The target was the bacterial DNA-binding transcriptional regulator BolA.

Target sequence: MSEGTVAAEIRRRLEDAFAPQRLEIVDESERHRGHAGWREGGETHFSLLIVSAAFEGVSRIERQRRIHGLLADLLAGRVHALSVRALTPEEAARAGI

Starting minibinder sequence: SKEAEKVLKELVELAEFDKRNQGTTKLDKVIEKLKKMYEIVKNGGKVDPKELEKVLDKFKKIAKGHFDVEFFELAKEIIENQ

Predicted structure:
Amino acid sequence: MSEGTVAAEIRRRLEDAFAPQRLEIVDESERHRGHAGWREGGETHFSLLIVSAAFEGVSRIERQRRIHGLLADLLAGRVHALSVRALTPEEAARAGI
Amino acid sequence: SKEAEKVLKELVELAEFDKRNQGTTKLDKVIEKLKKMYEIVKNGGKVDPKELEKVLDKFKKIAKGHFDVEFFELAKEIIENQ
């Protein structure tokens, strides 16, 4: 697997914190070339899909707060934008993913 | 409905969260519109789903830490079925 250094760190933190059933991390920097936050080398724009039982009974805002909190230093640095889809296994099954 | 009230309140909180994290005023109109929609529903009124969609599209374009697509779709569905 040819993940960049930032993506690998994101994966490590999320796996440790949530033991997810599913974790997809996509570097979307190429689709944002020429926009604010652009930097050579990628790893400035990420989409996350994380499915974990740890989100059961957790509000959508609290899921975002926890994930942003874990990644705060990266978001203050190289990562300009982060799109997060945080679901329980039941929610993921209902959505057909 | 109680579901519509709940989802709009959470959308306001998500937008305010992202405004603080980005240190931006660009979400101010999004937040203002979401708060008005919340007040309408809290008082028993109904929100136009097309207006919610416009606000959420703007929210998505401005917000750095975007929320999952499923929550935005859930919010739109709840408002459509109000």
């Amino acid at each position: 697997m040819s993940e960049g250094t930032v993506a690998a760190e994101i994966r490590r933190r999320l796996e440790d914190a949530f033991a997810p059933q599913r974790l997809e991390i996509v570097d979307e920097s190429e689709r944002h070339r020429g926009h604010a936050g652009w930097r050579e080398g990628g790893e400035t724009h990420f989409s996350l899909l994380i499915v974990s039982a740890a989100f059961e009974g957790v509000s959508r805002i609290e899921r975002q707060r926890r994930i942003h909190g874990l990644l705060a230093d990266l978001l203050a640095g190289r990562v300009h934008a982060l799109s997060v889809r945080a679901l329980t296994p039941e929610e993921a099954a209902r959505a057909g993913i | 409905s109680k579901e519509a009230e709940k989802v709009l309140k959470e959308l306001v909180e998500l937008a305010e969260f992202d405004k603080r994290n980005q240190g931006t005023t660009k979400l101010d109109k999004v937040i203002e519109k979401l708060k008005k929609m919340y007040e309408i529903v809290k008082n028993g009124g109904k929100v136009d789903p097309k207006e919610l969609e416009k606000v959420l599209d703007k929210f998505k374009k401005i917000a750095k830490g975007h929320f999952d697509v499923e929550f935005f779709e859930l919010a739109k569905e709840i408002i459509e079925n109000q």

All structures described here, and every gain, loss or neutral effect on binding, were computed rather than measured.

## Variant 1: Asn21Tyr/Phe71Asp

In the starting binder, Asn21 on helix 1 grazed target His68, and Phe71 on helix 4 rested against target Arg60. Here Asn21Tyr/Phe71Asp lowered predicted binding. The variant could not be placed reliably on the target, so its contacts were unknown. Aspartate can pair with arginine, but it lacks the broad face that a ring lays against that side chain, which may have been the cost.

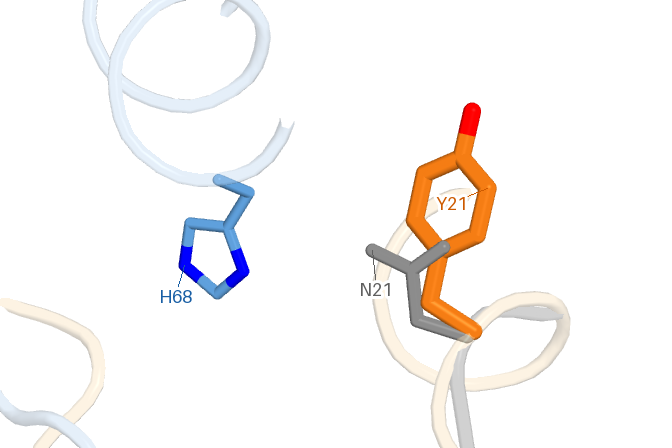
Asn21Tyr near target His68, with the variant overlaid on the earlier pose, the old side chain in gray, the new one in orange and the target residue in blue. Here and below, any dashes link polar atoms that lie close in one sampled model; the discussion ignores those that don't recur across predictions.

## Variant 2: Phe17Asp/Phe71Ile

Binder Phe17, on helix 1, lay against target Ile61, Gln64, Arg65 and His68, while Phe71 met target Arg60. The takeaway for Phe17Asp/Phe71Ile was that modelled binding deteriorated relative to the start. No dependable arrangement of the complex emerged. Both rings were gone, and a short, charged aspartate was probably a poor partner for target Ile61.

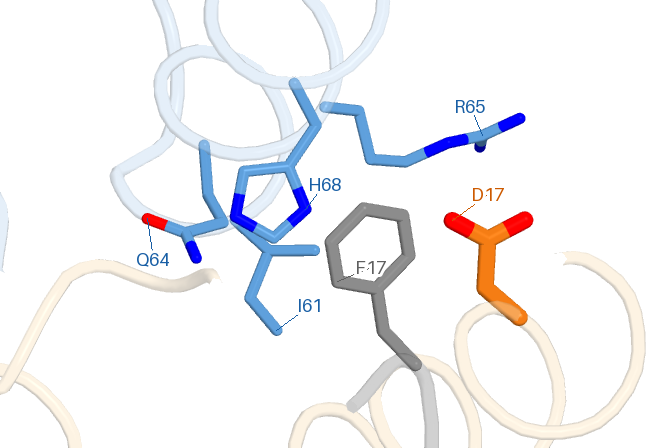
Phe17Asp beside target Ile61, Gln64, Arg65 and His68.

## Variant 3: Asp68Gln/Phe71Asp

Asp68, in the binder loop before helix 4, formed a salt bridge with target Arg60 and touched target Arg85. Binder Phe71 shared the contact with Arg60. With Asp68Gln/Phe71Asp, the modelled complex seemed more loosely bound than the start. Its geometry was uncertain, but moving the negative charge to position 71 apparently did not make up for the original acid and ring.

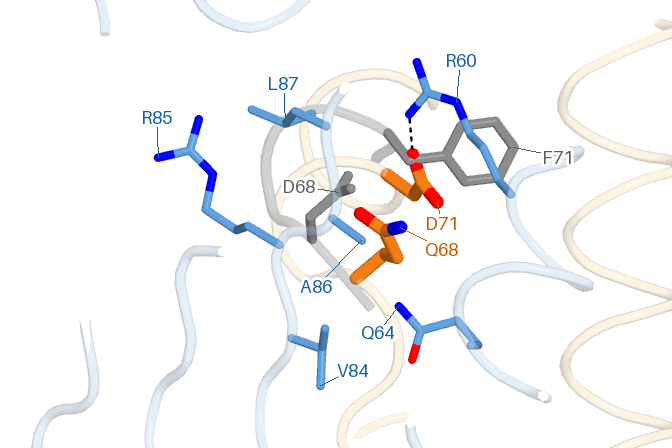
Asp68Gln/Phe71Asp with target Arg60, Gln64, Arg85 and neighboring residues.

## Variant 4: Glu70Phe/Phe71Gly

On binder helix 4, Glu70 made a salt bridge with target Arg85 and contacted target Leu87 and Ala95, while Phe71 leaned on target Arg60. With Glu70Phe/Phe71Gly introduced, predicted affinity fell, and the starting design remained the current lead. The binding mode was unresolved. Loss of the charge pair, loss of packing and glycine's tendency to loosen helices could each have contributed.

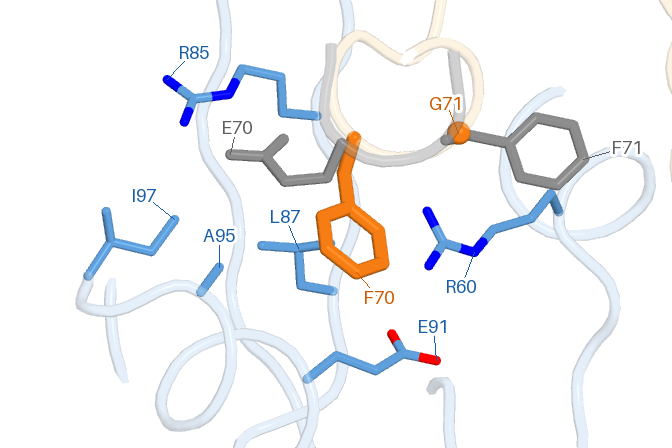
Glu70Phe/Phe71Gly overlaid on the earlier pose, near target Arg60, Arg85, Leu87 and Ala95.

## Variant 5: Asn21Leu/Lys64Gln/Phe67Ala

Binder Asn21 only brushed target His68. In the binder loop, Lys64 skimmed target Ser83 and Phe67 pressed against target Gln64. Provided Asn21Leu/Lys64Gln/Phe67Ala was present, the binder's hold was predicted to tighten greatly, and this variant became the current lead.

Leu21 now sat against target His68, whereas binder Gln64 and Ala67 had no persistent partners. The loop gained hydrogen bonds from the Gly65 backbone to target Ser83 and from His66 to the backbone of target Leu82. Removing the bulky ring may have let the loop settle along the target strand, and leucine may have covered the histidine better, but the changes were not tested separately.

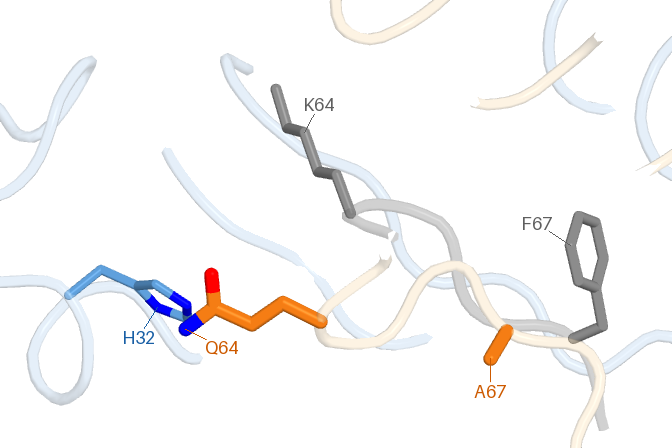
Lys64Gln/Phe67Ala with target His32, the old binder overlaid on the new pose.

## Variant 6: Leu14Pro/Phe71Gln

Leu14, on binder helix 1, contacted target Arg60 and Ile61, and binder Phe71 met the same arginine. Placed in the current lead, Leu14Pro/Phe71Gln seemed highly unfavorable to predicted binding. No trustworthy pose was obtained. Proline probably distorted the helix, and both changes reduced the nonpolar surface available to target Arg60.

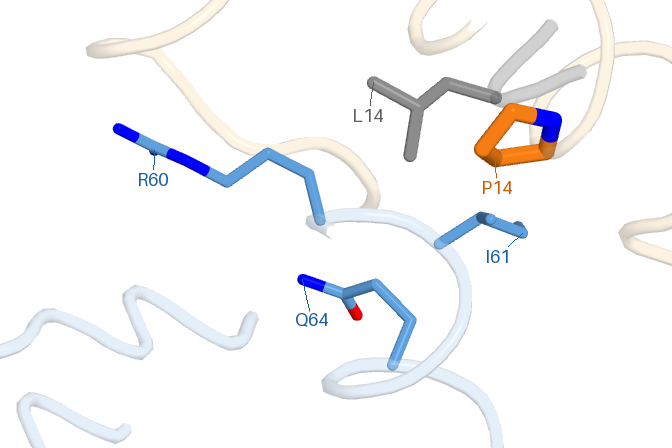
Leu14Pro overlaid on the earlier pose, beside target Arg60, Ile61 and Gln64.

## Variant 7: Glu10Asp/Asp68Asn

Glu10, on binder helix 1, hydrogen-bonded to the backbone of target Arg60 and Ile61, while binder Asp68 paired with the charge of Arg60. Here Glu10Asp/Asp68Asn sharply lowered computed binding. New contacts could not be assigned. An acidic side chain suits the exposed backbone amides at the start of a helix, and aspartate may have been too short to reach them. Asparagine also removed the charge at position 68.

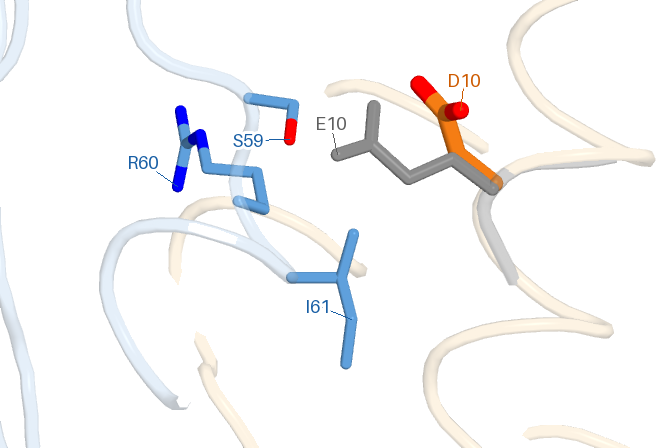
Glu10Asp overlaid on the earlier pose, near target Ser59, Arg60 and Ile61.

## Variant 8: Phe17Gly/Glu70Asp

Binder Phe17 covered the target helix from Ile61 to His68, and binder Glu70 engaged target Arg85 and Leu87. For Phe17Gly/Glu70Asp, the upshot was a steep deterioration in predicted binding. The binder's position was left in doubt. Glycine offered nothing in place of the ring, and aspartate, although still charged, may have fallen short of target Arg85.

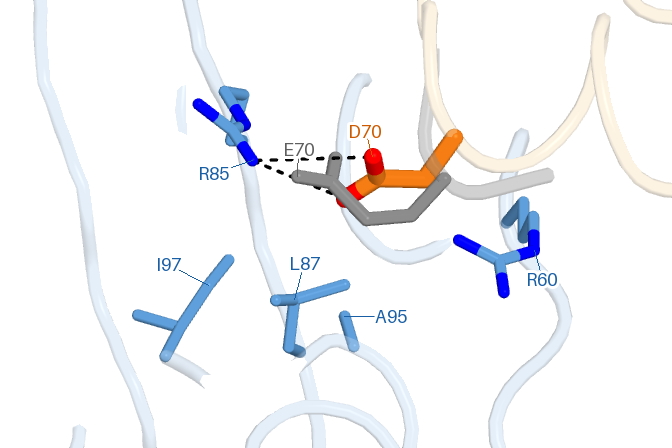
Glu70Asp with target Arg60, Arg85, Leu87, Ala95 and Ile97.

## Variant 9: Gly65Thr/His66Tyr

In the binder loop, the Gly65 backbone hydrogen-bonded to target Ser83, and His66 to the backbone of target Leu82. With Gly65Thr/His66Tyr, the modelled complex seemed about as tightly bound, and the changes were not carried forward. Thr65 made only glancing contacts, including with target His68 and Ser83, while Tyr66 lay against target Gln64. The new packing may have offset the lost hydrogen bonds.

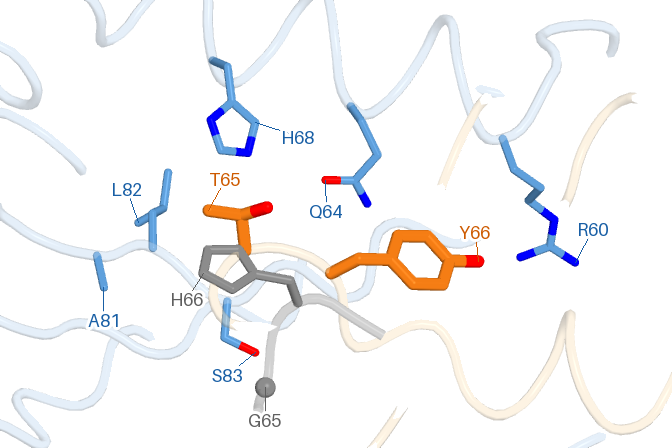
Gly65Thr/His66Tyr near target Gln64, His68, Leu82 and Ser83.

## Variant 10: Leu14Met/Phe17Ile

Binder Leu14 and Phe17 shared target Ile61, the former also reaching target Arg60 and the latter target Gln64, Arg65 and His68. With Leu14Met/Phe17Ile introduced, expected affinity fell markedly. The complex had no well-defined structure. Both replacements were nonpolar, which suggested that this surface depended on side-chain shape as well as hydrophobicity.

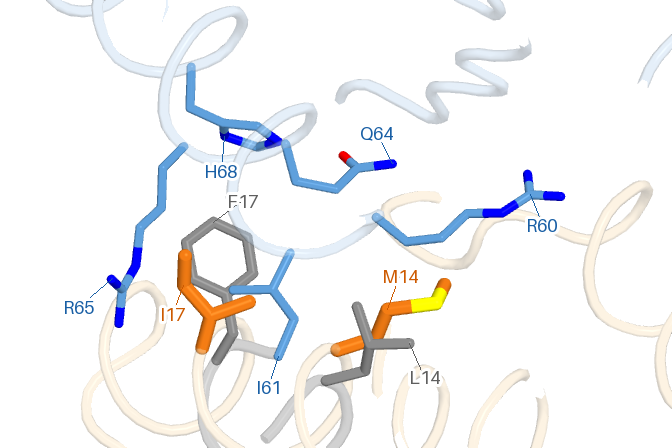
Leu14Met/Phe17Ile with target Arg60, Ile61, Gln64, Arg65 and His68.

## Variant 11: His66Val/Leu74Tyr

Binder His66 lay against target Leu82 and bonded to its backbone, while Leu74, on helix 4, scarcely reached target Arg94. With His66Val/Leu74Tyr present, the binder's hold was predicted to tighten, making this the current lead.

Val66 rested on target Gln64 and Tyr74 on target Arg94. Binder Gly65 exchanged its bond to target Ser83 for a backbone-to-backbone hydrogen bond with target Val84, and binder Ala67 came against Ser83. Closer pairing with the target strand and tyrosine's longer reach may have outweighed the apparent costs: binder Asp68 lost its salt bridge to target Arg60, and binder Arg20 approached the similarly charged target Arg65.

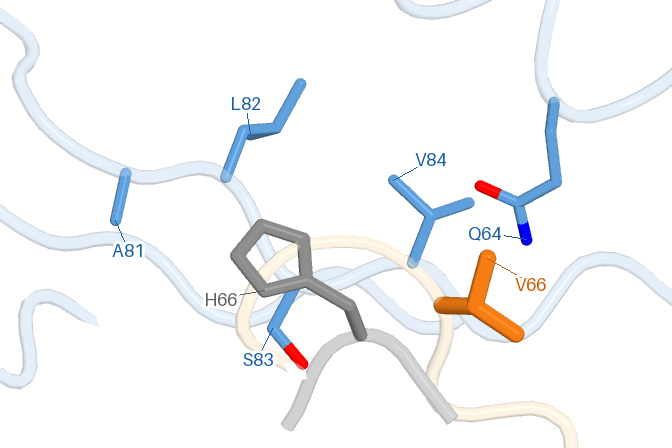
His66Val beside target Gln64 and the strand from Ala81 to Val84.

## Variant 12: Phe17Trp/Gln64Leu/Glu70Trp

Binder Phe17 lay on the target helix, and binder Gln64 lightly touched target His80 through Ser83. Glu70 bridged to target Arg85 and contacted target Leu87, Ala95 and Ile97. In the current lead, Phe17Trp/Gln64Leu/Glu70Trp appeared strongly unfavorable to modelled binding. No reliable placement was found. Tryptophan may have been too large at either site, and at position 70 it could not form the salt bridge.

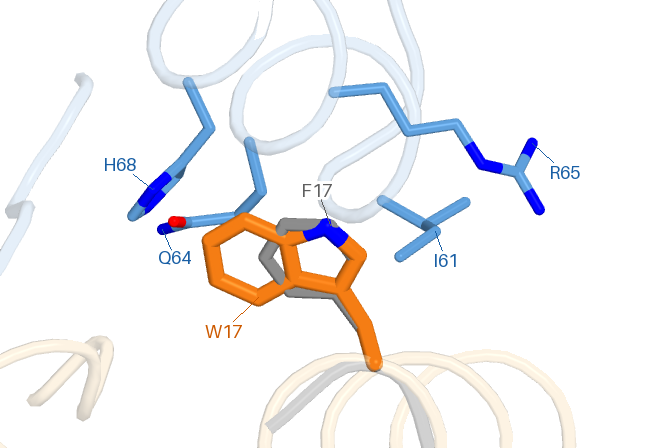
Phe17Trp overlaid on the earlier pose, with target Ile61, Gln64, Arg65 and His68.

## Variant 13: Glu13Leu/Val69Ile

Glu13, on binder helix 1, lay against target Ile61, and Val69, on helix 4, grazed target Arg85. Here Glu13Leu/Val69Ile raised predicted binding, and the variant became the current lead.

Both new residues kept the same partners, with Ile69 still marginal. Binder Glu10 gained contact with target Ser59 and a hydrogen bond to the backbone of target Ile61. The close approach of binder Arg20 to target Arg65 disappeared, as did the packing of Ala67 against target Ser83 and of Glu70 against target Ala95. Leucine plausibly suited the nonpolar Ile61 better than glutamate had, although this variant did not isolate it.

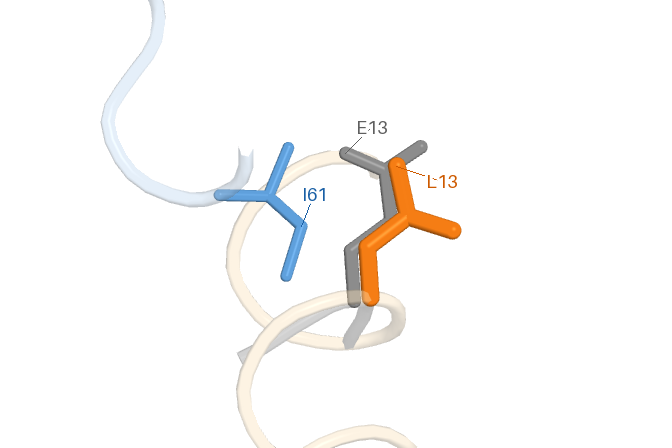
Glu13Leu beside target Ile61.

## Variant 14: Gln64Lys/Ala67Phe

Binder Gln64 skimmed target His80 through Ser83, while Ala67 paired its backbone with that of target Val84 and touched target Arg85. The takeaway for Gln64Lys/Ala67Phe, which restored two starting residues, was that computed binding deteriorated severely.

Both side chains only brushed the target strand, and binder positions 65 and 67 lost their backbone bonds to target Val84. Binder Asp68 traded a hydrogen bond to target Gln64 for the salt bridge to target Arg60, and Glu10 left target Ser59. Consistent with variant 5, a ring at position 67 may have held the loop off the strand.

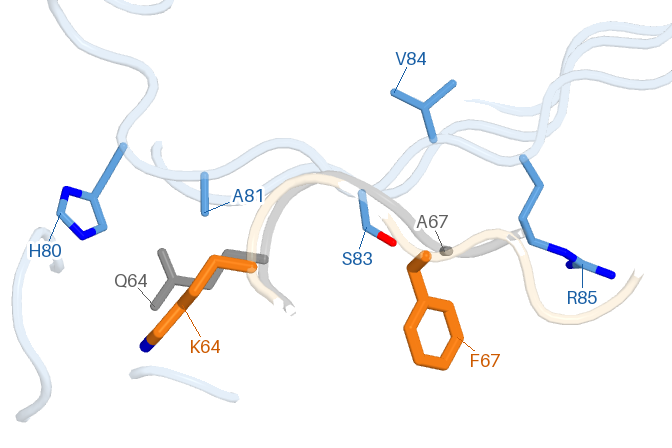
Gln64Lys/Ala67Phe with target His80, Ala81, Ser83, Val84 and Arg85.

## Variant 15: Gly65Val/Ile69Asp

Binder Gly65 shared a backbone hydrogen bond with target Val84, and Ile69 just reached target Arg85. With Gly65Val/Ile69Asp, the predicted complex seemed far more loosely bound.

Val65 kept the bond and added contact with target His68, while Asp69 found no lasting partner. Binder Asp68 again switched from target Gln64 to Arg60, and Glu10 lost target Ser59. These contacts did not readily explain so large a drop. Loop strain or a third consecutive acid in the binder may have contributed.

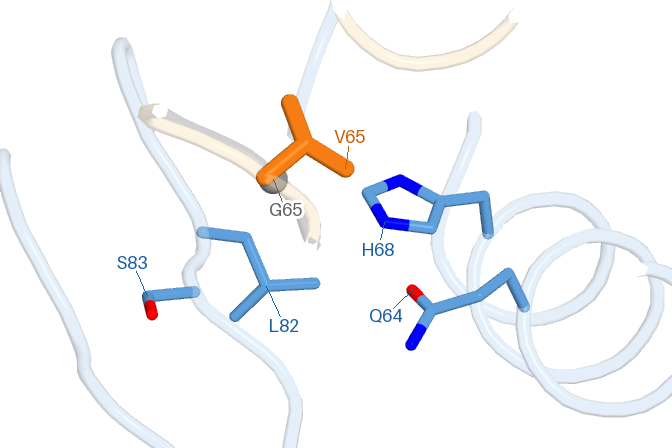
Gly65Val near target Gln64, His68, Leu82 and Ser83.

## Variant 16: Glu10Thr/Ala67Leu/Ile69Trp

Binder Glu10 capped the target helix at Arg60 and Ile61, Ala67 lay along target Val84 and Arg85, and Ile69 brushed that same Arg85. With Glu10Thr/Ala67Leu/Ile69Trp introduced, computed affinity fell steeply. The pose was too uncertain to interpret. Threonine lacked glutamate's reach and charge, and the two larger side chains may have crowded the target strand.

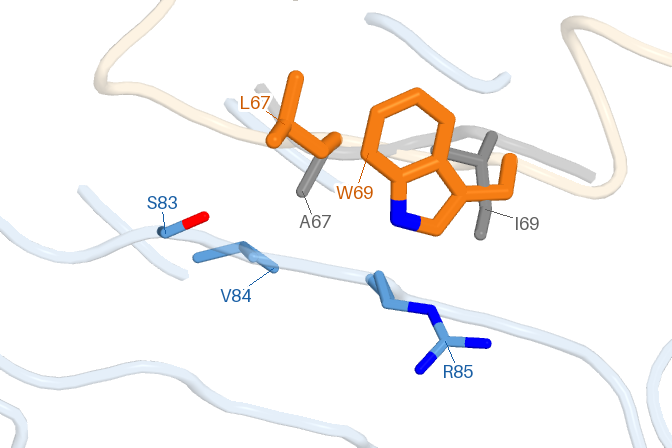
Ala67Leu/Ile69Trp overlaid on the earlier pose, beside target Ser83, Val84 and Arg85.

## Variant 17: Glu10Ala/Val66Met/Ala67Thr

Binder Glu10 bonded to the backbone of target Arg60 and Ile61, Val66 contacted target Gln64, and Ala67 paired with target Val84. Once Glu10Ala/Val66Met/Ala67Thr was present, the binder's hold was expected to loosen greatly. No credible binding mode resulted. Alanine could not cap the target helix, and the bulkier loop residues may have fitted poorly.

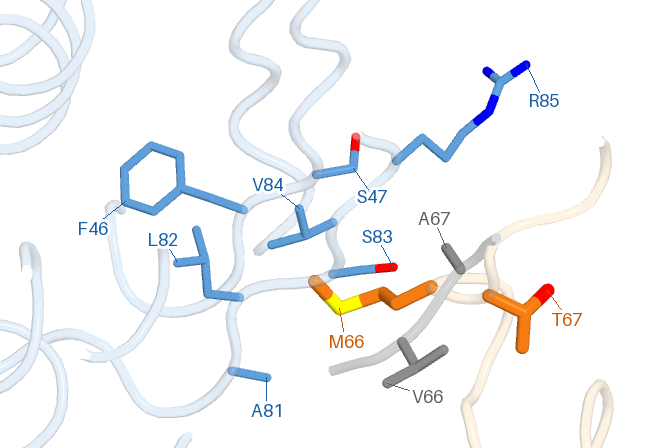
Val66Met/Ala67Thr overlaid on the earlier pose, with target Phe46, Ser47 and Ala81 through Arg85.

## Variant 18: Leu13Glu/Glu70Gly

Binder Leu13 lay on target Ile61, and Glu70 paired with target Arg85 while touching target Leu87. Placed in the current lead, Leu13Glu/Glu70Gly seemed very unfavorable to predicted binding. The interface could not be resolved. Returning a charge beside Ile61 while removing the salt bridge probably weakened the contacts of both binder helices.

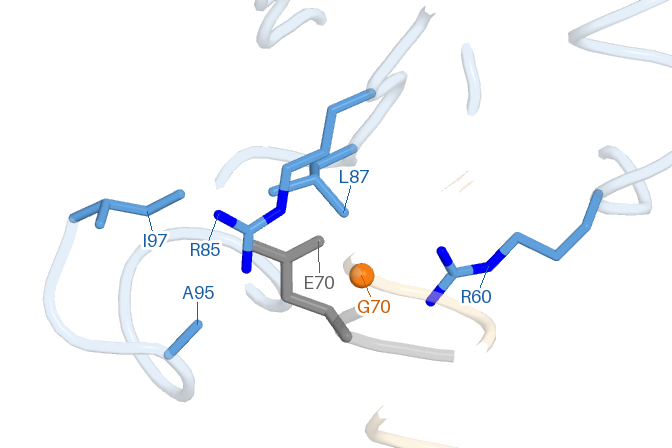
Glu70Gly with target Arg60, Arg85, Leu87, Ala95 and Ile97.

## Variant 19: Glu70Met/Phe71Tyr

Binder Glu70 engaged target Arg85 and Leu87, and Phe71 rested against target Arg60. Here Glu70Met/Phe71Tyr greatly lowered modelled binding, leaving the current lead unchanged. The variant had no dependable pose. Methionine offered similar length without the charge, and tyrosine's hydroxyl may have lacked room, so either change could have been responsible.

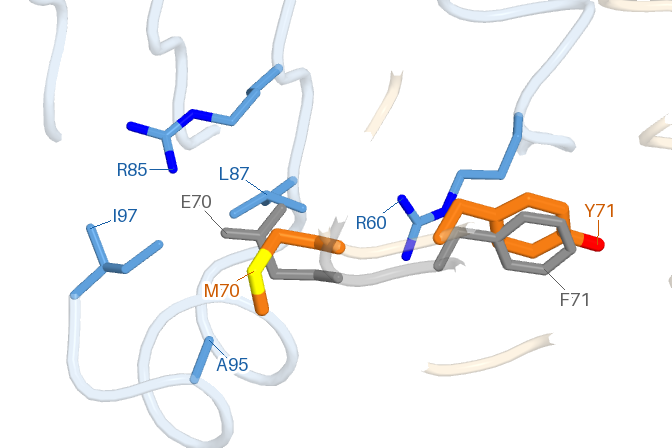
Glu70Met/Phe71Tyr near target Arg60, Arg85 and Leu87.

## Final design

Variant 13 was the best overall and was predicted to bind far better than the start. It carried Glu13Leu/Asn21Leu/Lys64Gln/His66Val/Phe67Ala/Val69Ile/Leu74Tyr, and its interface was modelled with confidence.

Final sequence: SKEAEKVLKELVLLAEFDKRLQGTTKLDKVIEKLKKMYEIVKNGGKVDPKELEKVLDKFKKIAQGVADIEFFEYAKEIIENQ

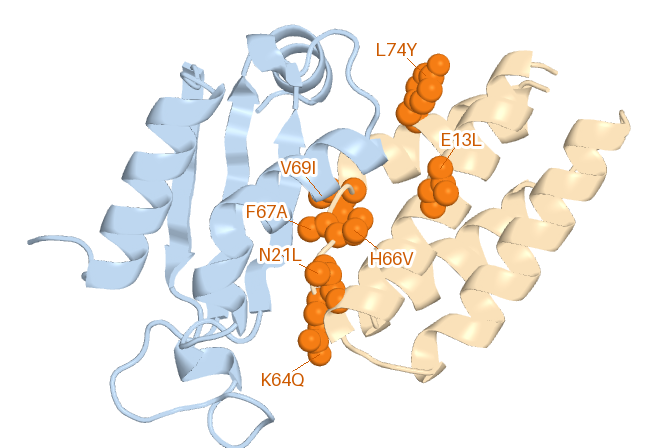
The whole final complex, with the target in pale blue, the binder in pale orange and side chains that differ from the start as orange spheres.

## What the target wants from a binder

Along the target helix from Arg60 to His68, the predictions favored a long acidic side chain at binder position 10 to cap the exposed backbone, followed by a nonpolar face of Leu13, Leu14, Phe17 and Leu21. The first three of these surrounded target Ile61, and the last two covered target His68.

At the target strand, they favored a compact binder loop, with Gly65 and a small Ala67 bonding backbone to backbone with target Val84. Binder Val66 and Asp68 met target Gln64, and a salt bridge from Asp68 to target Arg60 appeared dispensable. On helix 4, they favored Glu70 for target Arg85 and the Phe71 ring for target Arg60. Tyr74 was not among the final design's main contacts.

The predictions disfavored variants with bulk at binder position 67, a shortened or neutral side chain at 10 or 70, replacements for Leu14, Phe17 or Phe71, or proline or glycine in the contacting helices. Because every variant combined changes, these preferences for individual positions remained inferences.